Binder side chains on the helical surface of an EscG/YscG/SsaH co-chaperone

The surface this minibinder covers is mostly helical and largely hydrophobic, with isoleucines, alanines, a tryptophan and a tyrosine set among a few polar groups. It belongs to an EscG/YscG/SsaH family type III secretion needle protein co-chaperone from Enterobacteriaceae.

Target sequence: MKSDISASKIIIWAGVAAANHKLPQYALNILPALPQLLTNEEDIAHIEFIILYGLNRKDEAMEKIAPFIEFETSKFLLNLAHRSTQ

Starting binder, 92 residues: SLSREEKIKIKTEEFFEILKDLLKKIGVELDEEKEKYLYKIARKIVESIFAGVPVKSKELKELAKKFLGDEPFTKSELAFFIISLAKDIALQ

Predicted structure:
């Protein structure tokens, strides 16, 4: 089966994978690239949240998502993050 | 004892394998050409670490574009991708 992966999806994926595998230098070096790959501020914030949260930088993650907390994706991410800490 | 270039190559191969394993875990298959571009993306990320600067640029974006060939990101596709990856982090 052939897979379609967007240009930005791979780079975003690399950042999340790095956070997931405890490679903070990789993840932190990818974060500033996100505004160059994406234009939607909500989407950028959601990805920053996932990466920062995966690095156990929870206060920074919360700061990034706070302006968008009323969005459905934001609520979903916060619920998942709350479950993982309980 | 290892040169800077050799260290970069080793780290690139390590990160490349991590990316491939995660792609496999979520059911994405890569052909030989896409693996070639994925490796180049991994190398640019590793080079940024050794240079002490954030990953930037037009080059990384161009490599990623060649990797995919299509413009796949609608807003709903990005939201779905984000949610899928968040589930992996939440489960740990």
């Amino acid at each position: 089966m052939k897979s379609d992966i967007s240009a930005s999806k791979i780079i975003i994926w690399a950042g999340v994978a790095a956070a997931n595998h405890k490679l903070p230098q990789y993840a932190l070096n990818i974060l500033p690239a996100l505004p160059q790959l994406l234009t939607n501020e909500e989407d950028i914030a959601h990805i920053e949240f996932i990466i920062l949260y995966g690095l156990n930088r929870k206060d920074e993650a919360m700061e990034k998502i706070a302006p968008f907390i009323e969005f459905e994706t934001s609520k979903f991410l916060l619920n998942l993050a709350h479950r993982s800490t309980q | 004892s290892l040169s800077r270039e050799e260290k970069i190559k080793i780290k690139t191969e390590e990160f490349f394998e991590i990316l491939k394993d995660l792609l496999k875990k979520i059911g994405v298959e890569l052909d030989e050409e896409k693996e070639k571009y994925l490796y180049k993306i991994a190398r640019k990320i590793v080079e940024s670490i050794f240079a002490g600067v954030p990953v930037k640029s037009k080059e990384l974006k161009e490599l990623a574009k060649k990797f995919l060939g299509d413009e796949p990101f609608t807003k709903s596709e990005l939201a779905f991708f984000i949610i899928s990856l968040a589930k992996d982090i939440a489960l740990q």

All structures here are predictions, and each outcome is computed from the modelled interface, not measured. Mutations always refer to the binder, and each trial is made from and compared with the best design so far.

Trial 1, p.Lys61Met + p.Ala64Leu, is expected to reduce affinity. In binder helix 3, Lys61 hydrogen-bonds to the backbone of target Gln36 and touches Leu37, while binder Ala64 sits against target Ala7 and Ile11. The variant cannot be placed reliably. A lost hydrogen bond or crowding by leucine could be responsible.

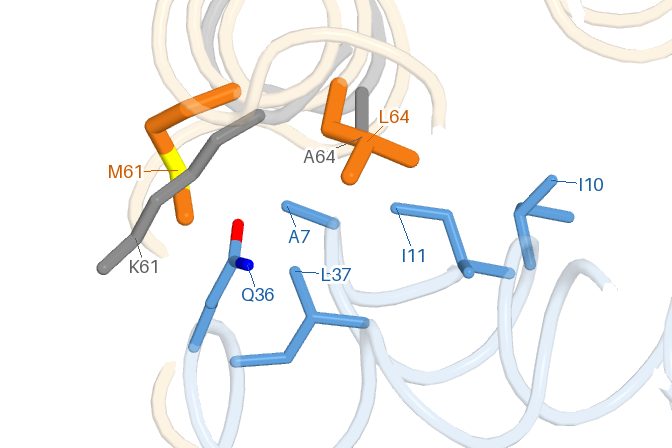
p.Lys61Met + p.Ala64Leu laid onto the earlier pose, with old side chains gray, new ones orange, and target Ala7, Ile10, Ile11, Gln36 and Leu37 blue. Dashes in these pictures mark polar contacts in a single prediction; a bond that most other predictions lack is treated as absent in the text.

Trial 2, p.Ser57Ala + p.Ala90Pro, scores above the start, and both mutations are kept. Binder Ser57 only grazes target Gln36, whereas alanine nestles against Ala33, Gln36 and Leu37. Loop position 90 loses its marginal contact with target Ser84. The small, helix-friendly alanine looks the likelier contributor, though it is not tested alone.

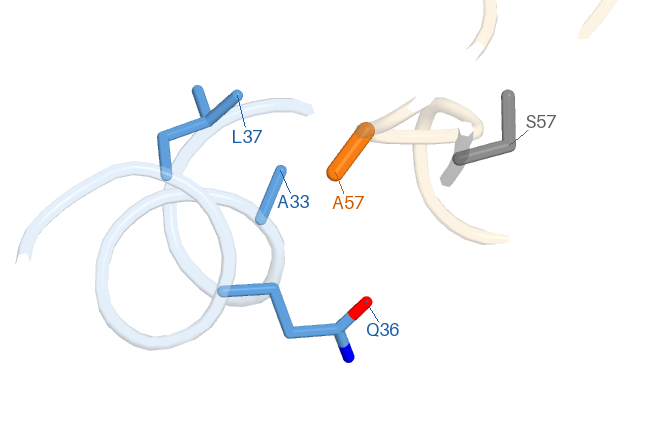
p.Ser57Ala beside target Ala33, Gln36 and Leu37.

Trial 3, p.Leu60Lys, is expected to be a far weaker binder. Leu60 of binder helix 3 rests on target Ile11, and with lysine the model finds no dependable binding arrangement. Burying a charge against that hydrocarbon side chain is probably costly.

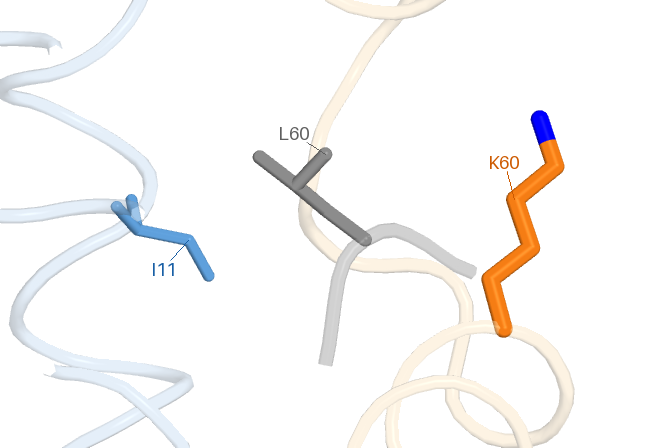
p.Leu60Lys laid onto the earlier pose, with target Ile11.

Trial 4, p.Ile49Val + p.Phe67Tyr, is expected to enhance affinity greatly and becomes the best design so far. In binder helix 2, the shorter Val49 keeps target Gln25 and Tyr26 but lets go of Asn29. Binder Tyr67 loses the contact phenylalanine makes with target Ile10. Elsewhere, binder Lys34 reaches target Ile5, and the backbone of binder Lys58 hydrogen-bonds to target Gln36. The local losses do not explain the gain, which may reflect a wider adjustment in fit.

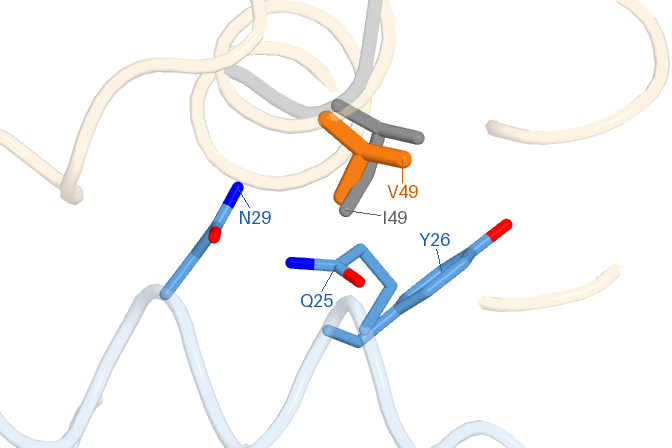
p.Ile49Val with target Gln25, Tyr26 and Asn29.

Trial 5, p.Ile26Arg, scores above the best design so far and is carried forward. Both side chains lie against target Trp13 from binder helix 1. Arginine may suit the indole ring through a cation-pi interaction. The gain comes despite binder Lys61 losing its hydrogen bond, while binder Ile82 trades target Leu77 for Asp43.

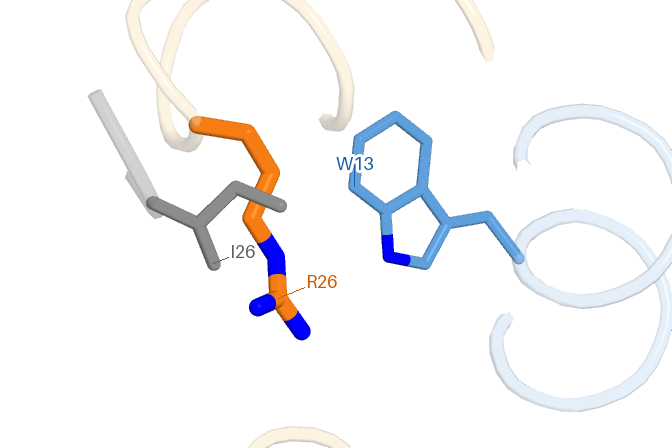
p.Ile26Arg next to target Trp13.

Trial 6, p.Lys34Arg + p.Lys61Arg, leaves expected affinity about the same and is not kept. Either residue at binder position 34 forms a salt bridge with target Asp4 and touches Ile5. Binder Arg61 retains target Leu37 and adds Ala7 and a hydrogen bond to the Gln36 backbone. Both swaps preserve charge, and the extra contacts bring no evident benefit.

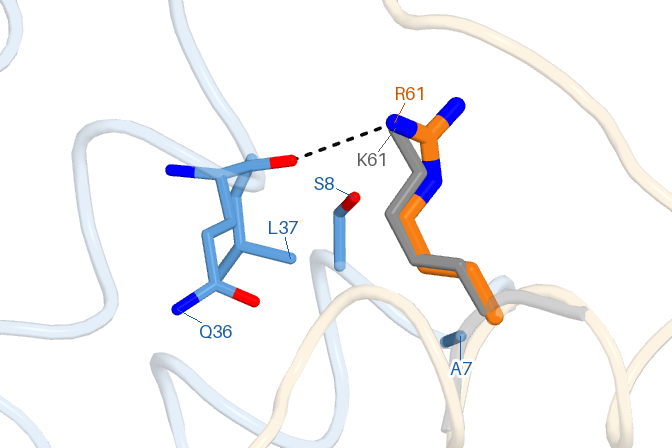
p.Lys61Arg among target Ala7, Ser8, Gln36 and Leu37.

Trial 7, p.Val28His + p.Leu78Asn, is expected to be a weaker binder. Binder loop position 28 keeps target Ile5 but loses Trp13. In binder helix 4, Asn78 gains a hydrogen bond to target Asp43 while giving up Leu38. The new polar bond apparently fails to repay the lost hydrophobic packing, though either mutation could dominate.

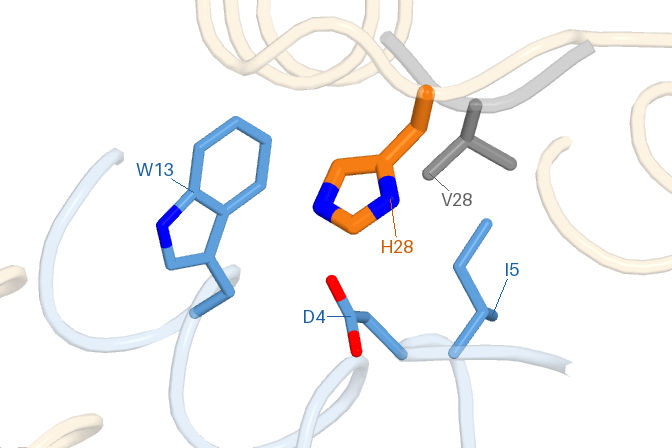
p.Val28His near target Asp4, Ile5 and Trp13.

Trial 8, p.Ile89Val, scores about level with the best design so far, so isoleucine stays. Both versions of this binder loop residue meet target Ile50, suggesting that the extra carbon matters little.

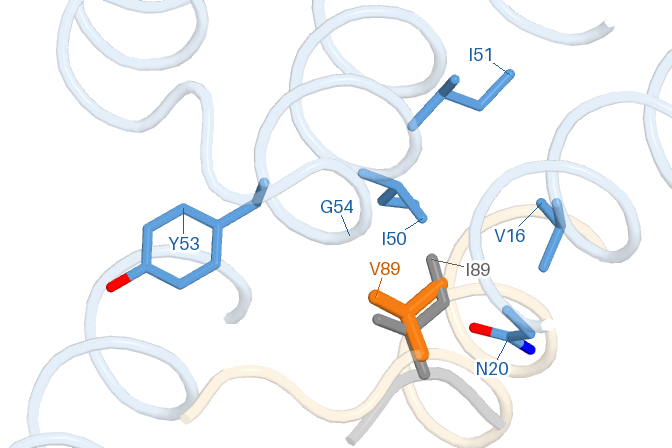
p.Ile89Val with nearby target residues, including Val16, Asn20, Ile50 and Tyr53.

Trial 9, p.Tyr67Ile, is expected to enhance affinity and is adopted. Binder Tyr67 has no consistent partner, but isoleucine engages target Ile10, as its helix 3 neighbours Ala64 and Leu68 now do too. Binder Ala57 also picks up target Ala33. A branched aliphatic residue seems to seat this helix better, even though binder Val28 and Lys34 leave target Ile5 and binder Tyr37 leaves target Ile10.

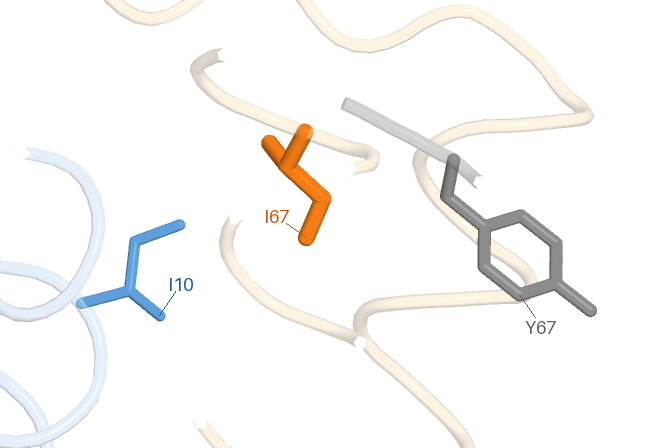
p.Tyr67Ile at target Ile10, with the old binder laid onto the new pose.

Trial 10, p.Pro90Phe, makes little difference to predicted affinity, and proline remains. Binder Pro90 by now touches target Asn20, whereas phenylalanine spreads across target Phe49, Ile50, Tyr53, Leu80, Ala81 and Ser84. Binder Leu85 gains target Ile47, and binder Lys61 loses target Leu37. The contacts do not explain why this broader coverage earns nothing.

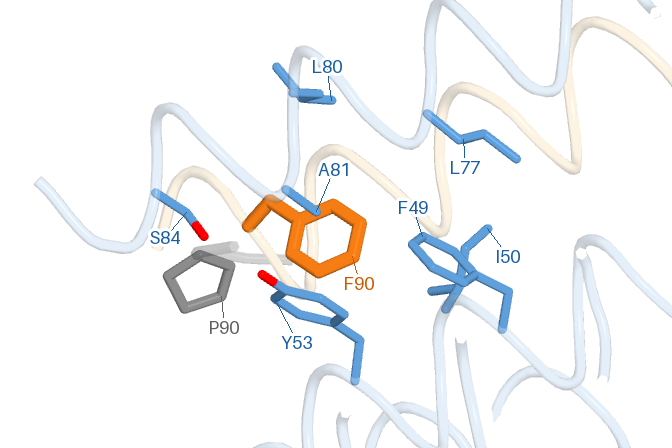
p.Pro90Phe with target Phe49, Ile50, Tyr53, Leu77, Leu80, Ala81 and Ser84.

Trial 11, p.Phe81Val + p.Ile82Ser, scores far below the best design so far. In binder helix 4, Phe81 lies against target Lys9, Ile12 and Trp13, and its neighbour Ile82 against target Asp43 and Ile47. Their smaller replacements merely brush the surface, and binder Ala57 and Phe73 also lose contacts. Removing so much nonpolar bulk probably leaves the helix poorly anchored.

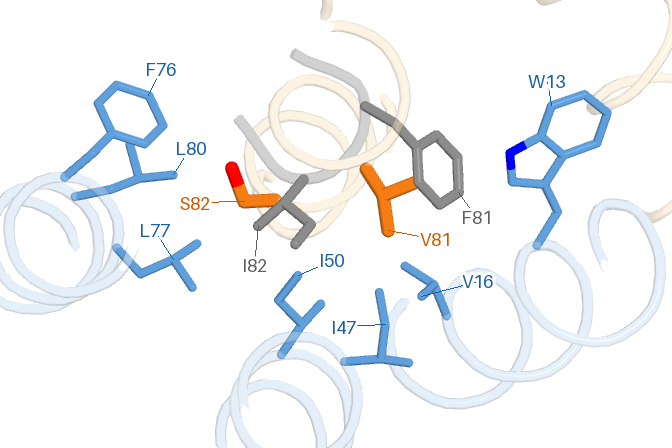
p.Phe81Val + p.Ile82Ser near target Trp13, Ile47, Ile50 and Leu77, with the old binder laid onto the new pose.

Trial 12, p.Pro72Asn + p.Phe81Gln, is expected to reduce affinity sharply. Binder loop position 72 goes from skimming target Ser3 through Ser6 to contacting Lys2. Binder Gln81 hardly reaches target Lys9 and Trp13 and misses Ile12. Two large drops now share the loss of binder Phe81, which points to its ring, although neither trial isolates it.

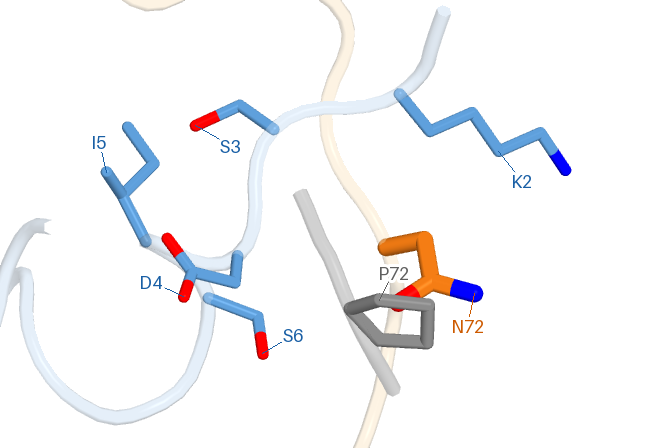
p.Pro72Asn alongside target Lys2 through Ser6.

Trial 13, p.Arg26Tyr + p.Glu77Pro, gives what is expected to be a weaker binder. Tyrosine still contacts target Trp13, but proline removes the salt bridge between binder Glu77 and target Lys9. Proline may also disturb binder helix 4, and losing arginine's charge could contribute as well.

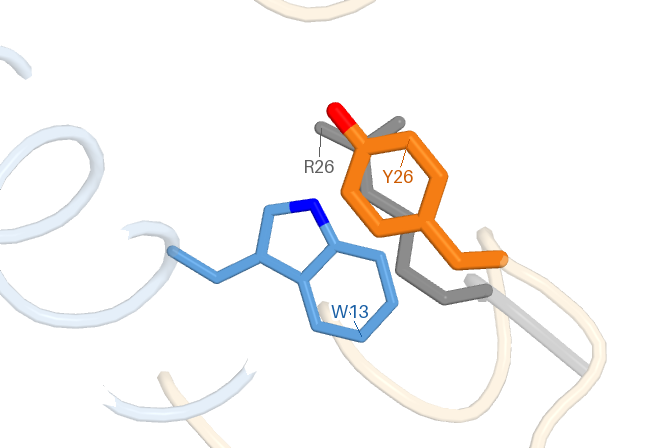
p.Arg26Tyr beside target Trp13.

Trial 14, p.Ile67Phe + p.Leu91Asp, scores below the best design so far. Binder Phe67 keeps target Ile10, which loses binder Ala64 but gains binder Leu38 and Ile41. Binder position 91 only skims target Ser84 either way. The bulkier ring may shift helix 3, but a cost from the new charge cannot be excluded.

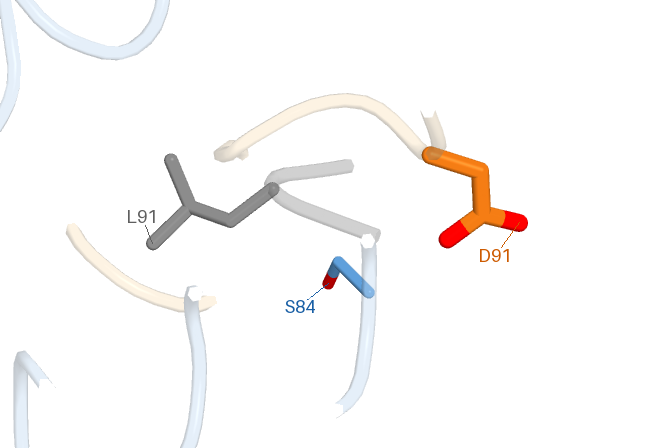
p.Leu91Asp near target Ser84, with the old binder laid onto the new pose.

Trial 15, p.Ser48Asn, is expected to bind about equally well and is not adopted. Ser48 in binder helix 2 hydrogen-bonds to target Asn29 through both backbone and side chain. Asparagine makes only glancing contact, but binder Val49 now meets target Asn29, which may compensate.

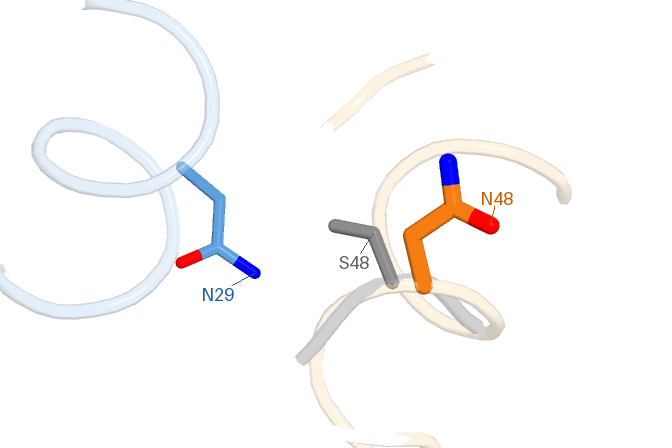
p.Ser48Asn with target Asn29.

Trial 16, p.Asp31Asn + p.Ile82Leu, is expected to reduce affinity. Binder loop position 31 has no lasting target contact before or after. Binder Leu82 keeps target Ile47 but exchanges Asp43 for His46. Side-chain branching may matter here, although removing the loop's charge could act indirectly.

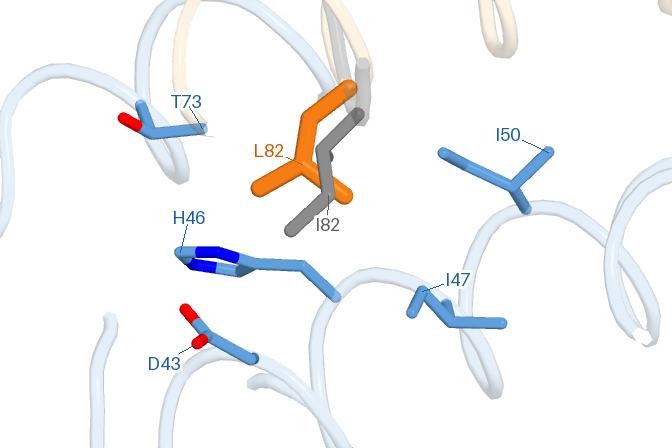
p.Ile82Leu among target Asp43, His46, Ile47, Ile50 and Thr73.

Trial 17, p.Ile67Arg, scores below the best design so far. Arginine does not hold target Ile10, and binder Ala64 loses it too. Other contacts rearrange, including binder Arg26 leaving target Trp13. A long, charged side chain seems a poor match for this aliphatic patch.

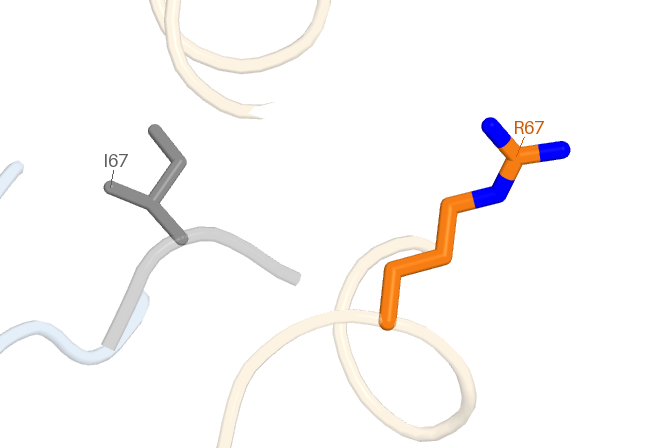
p.Ile67Arg, with the old binder laid onto the new pose and no target residue close enough to draw.

The best design overall comes from trial 9. It carries p.Ile26Arg + p.Ile49Val + p.Ser57Ala + p.Phe67Ile + p.Ala90Pro, has a confidently predicted interface, and is expected to be a far stronger binder than the start.

Its sequence: SLSREEKIKIKTEEFFEILKDLLKKRGVELDEEKEKYLYKIARKIVESVFAGVPVKAKELKELAKKILGDEPFTKSELAFFIISLAKDIPLQ

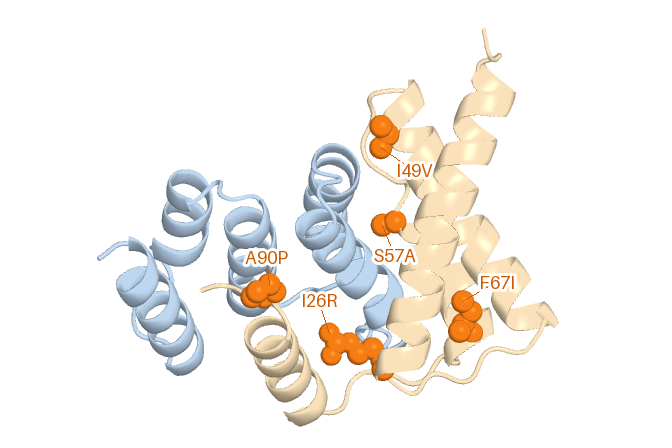
The whole final complex, with the target pale blue, the binder pale orange, and side chains that differ from the start as orange spheres.

What the predictions favor against this target is closely fitted hydrophobic packing. In binder helix 3, that means aliphatic Leu60 and Ile67 against target Ile11 and Ile10. Paired mutations also suggest small residues at binder positions 57 and 64 and, in helix 4, nonpolar Leu78 and Ile82 with aromatic Phe81 against target Lys9, Ile12 and Trp13.

Charge appears welcome where it has a partner, as with binder Arg26 at target Trp13 and binder Glu77 at target Lys9. The model also retains binder Phe15 on target Ala14, Ala18, Leu23 and Tyr26, and backbone hydrogen bonds from binder Val53 and Val55 to target Asn29, though no trial tests them. Binder positions 48, 89 and 90 tolerate the alternatives tried. The predictions argue against positive charge at binder positions 60 and 67, against small or polar replacements for binder Phe81, and against assuming that more contacts make a better design.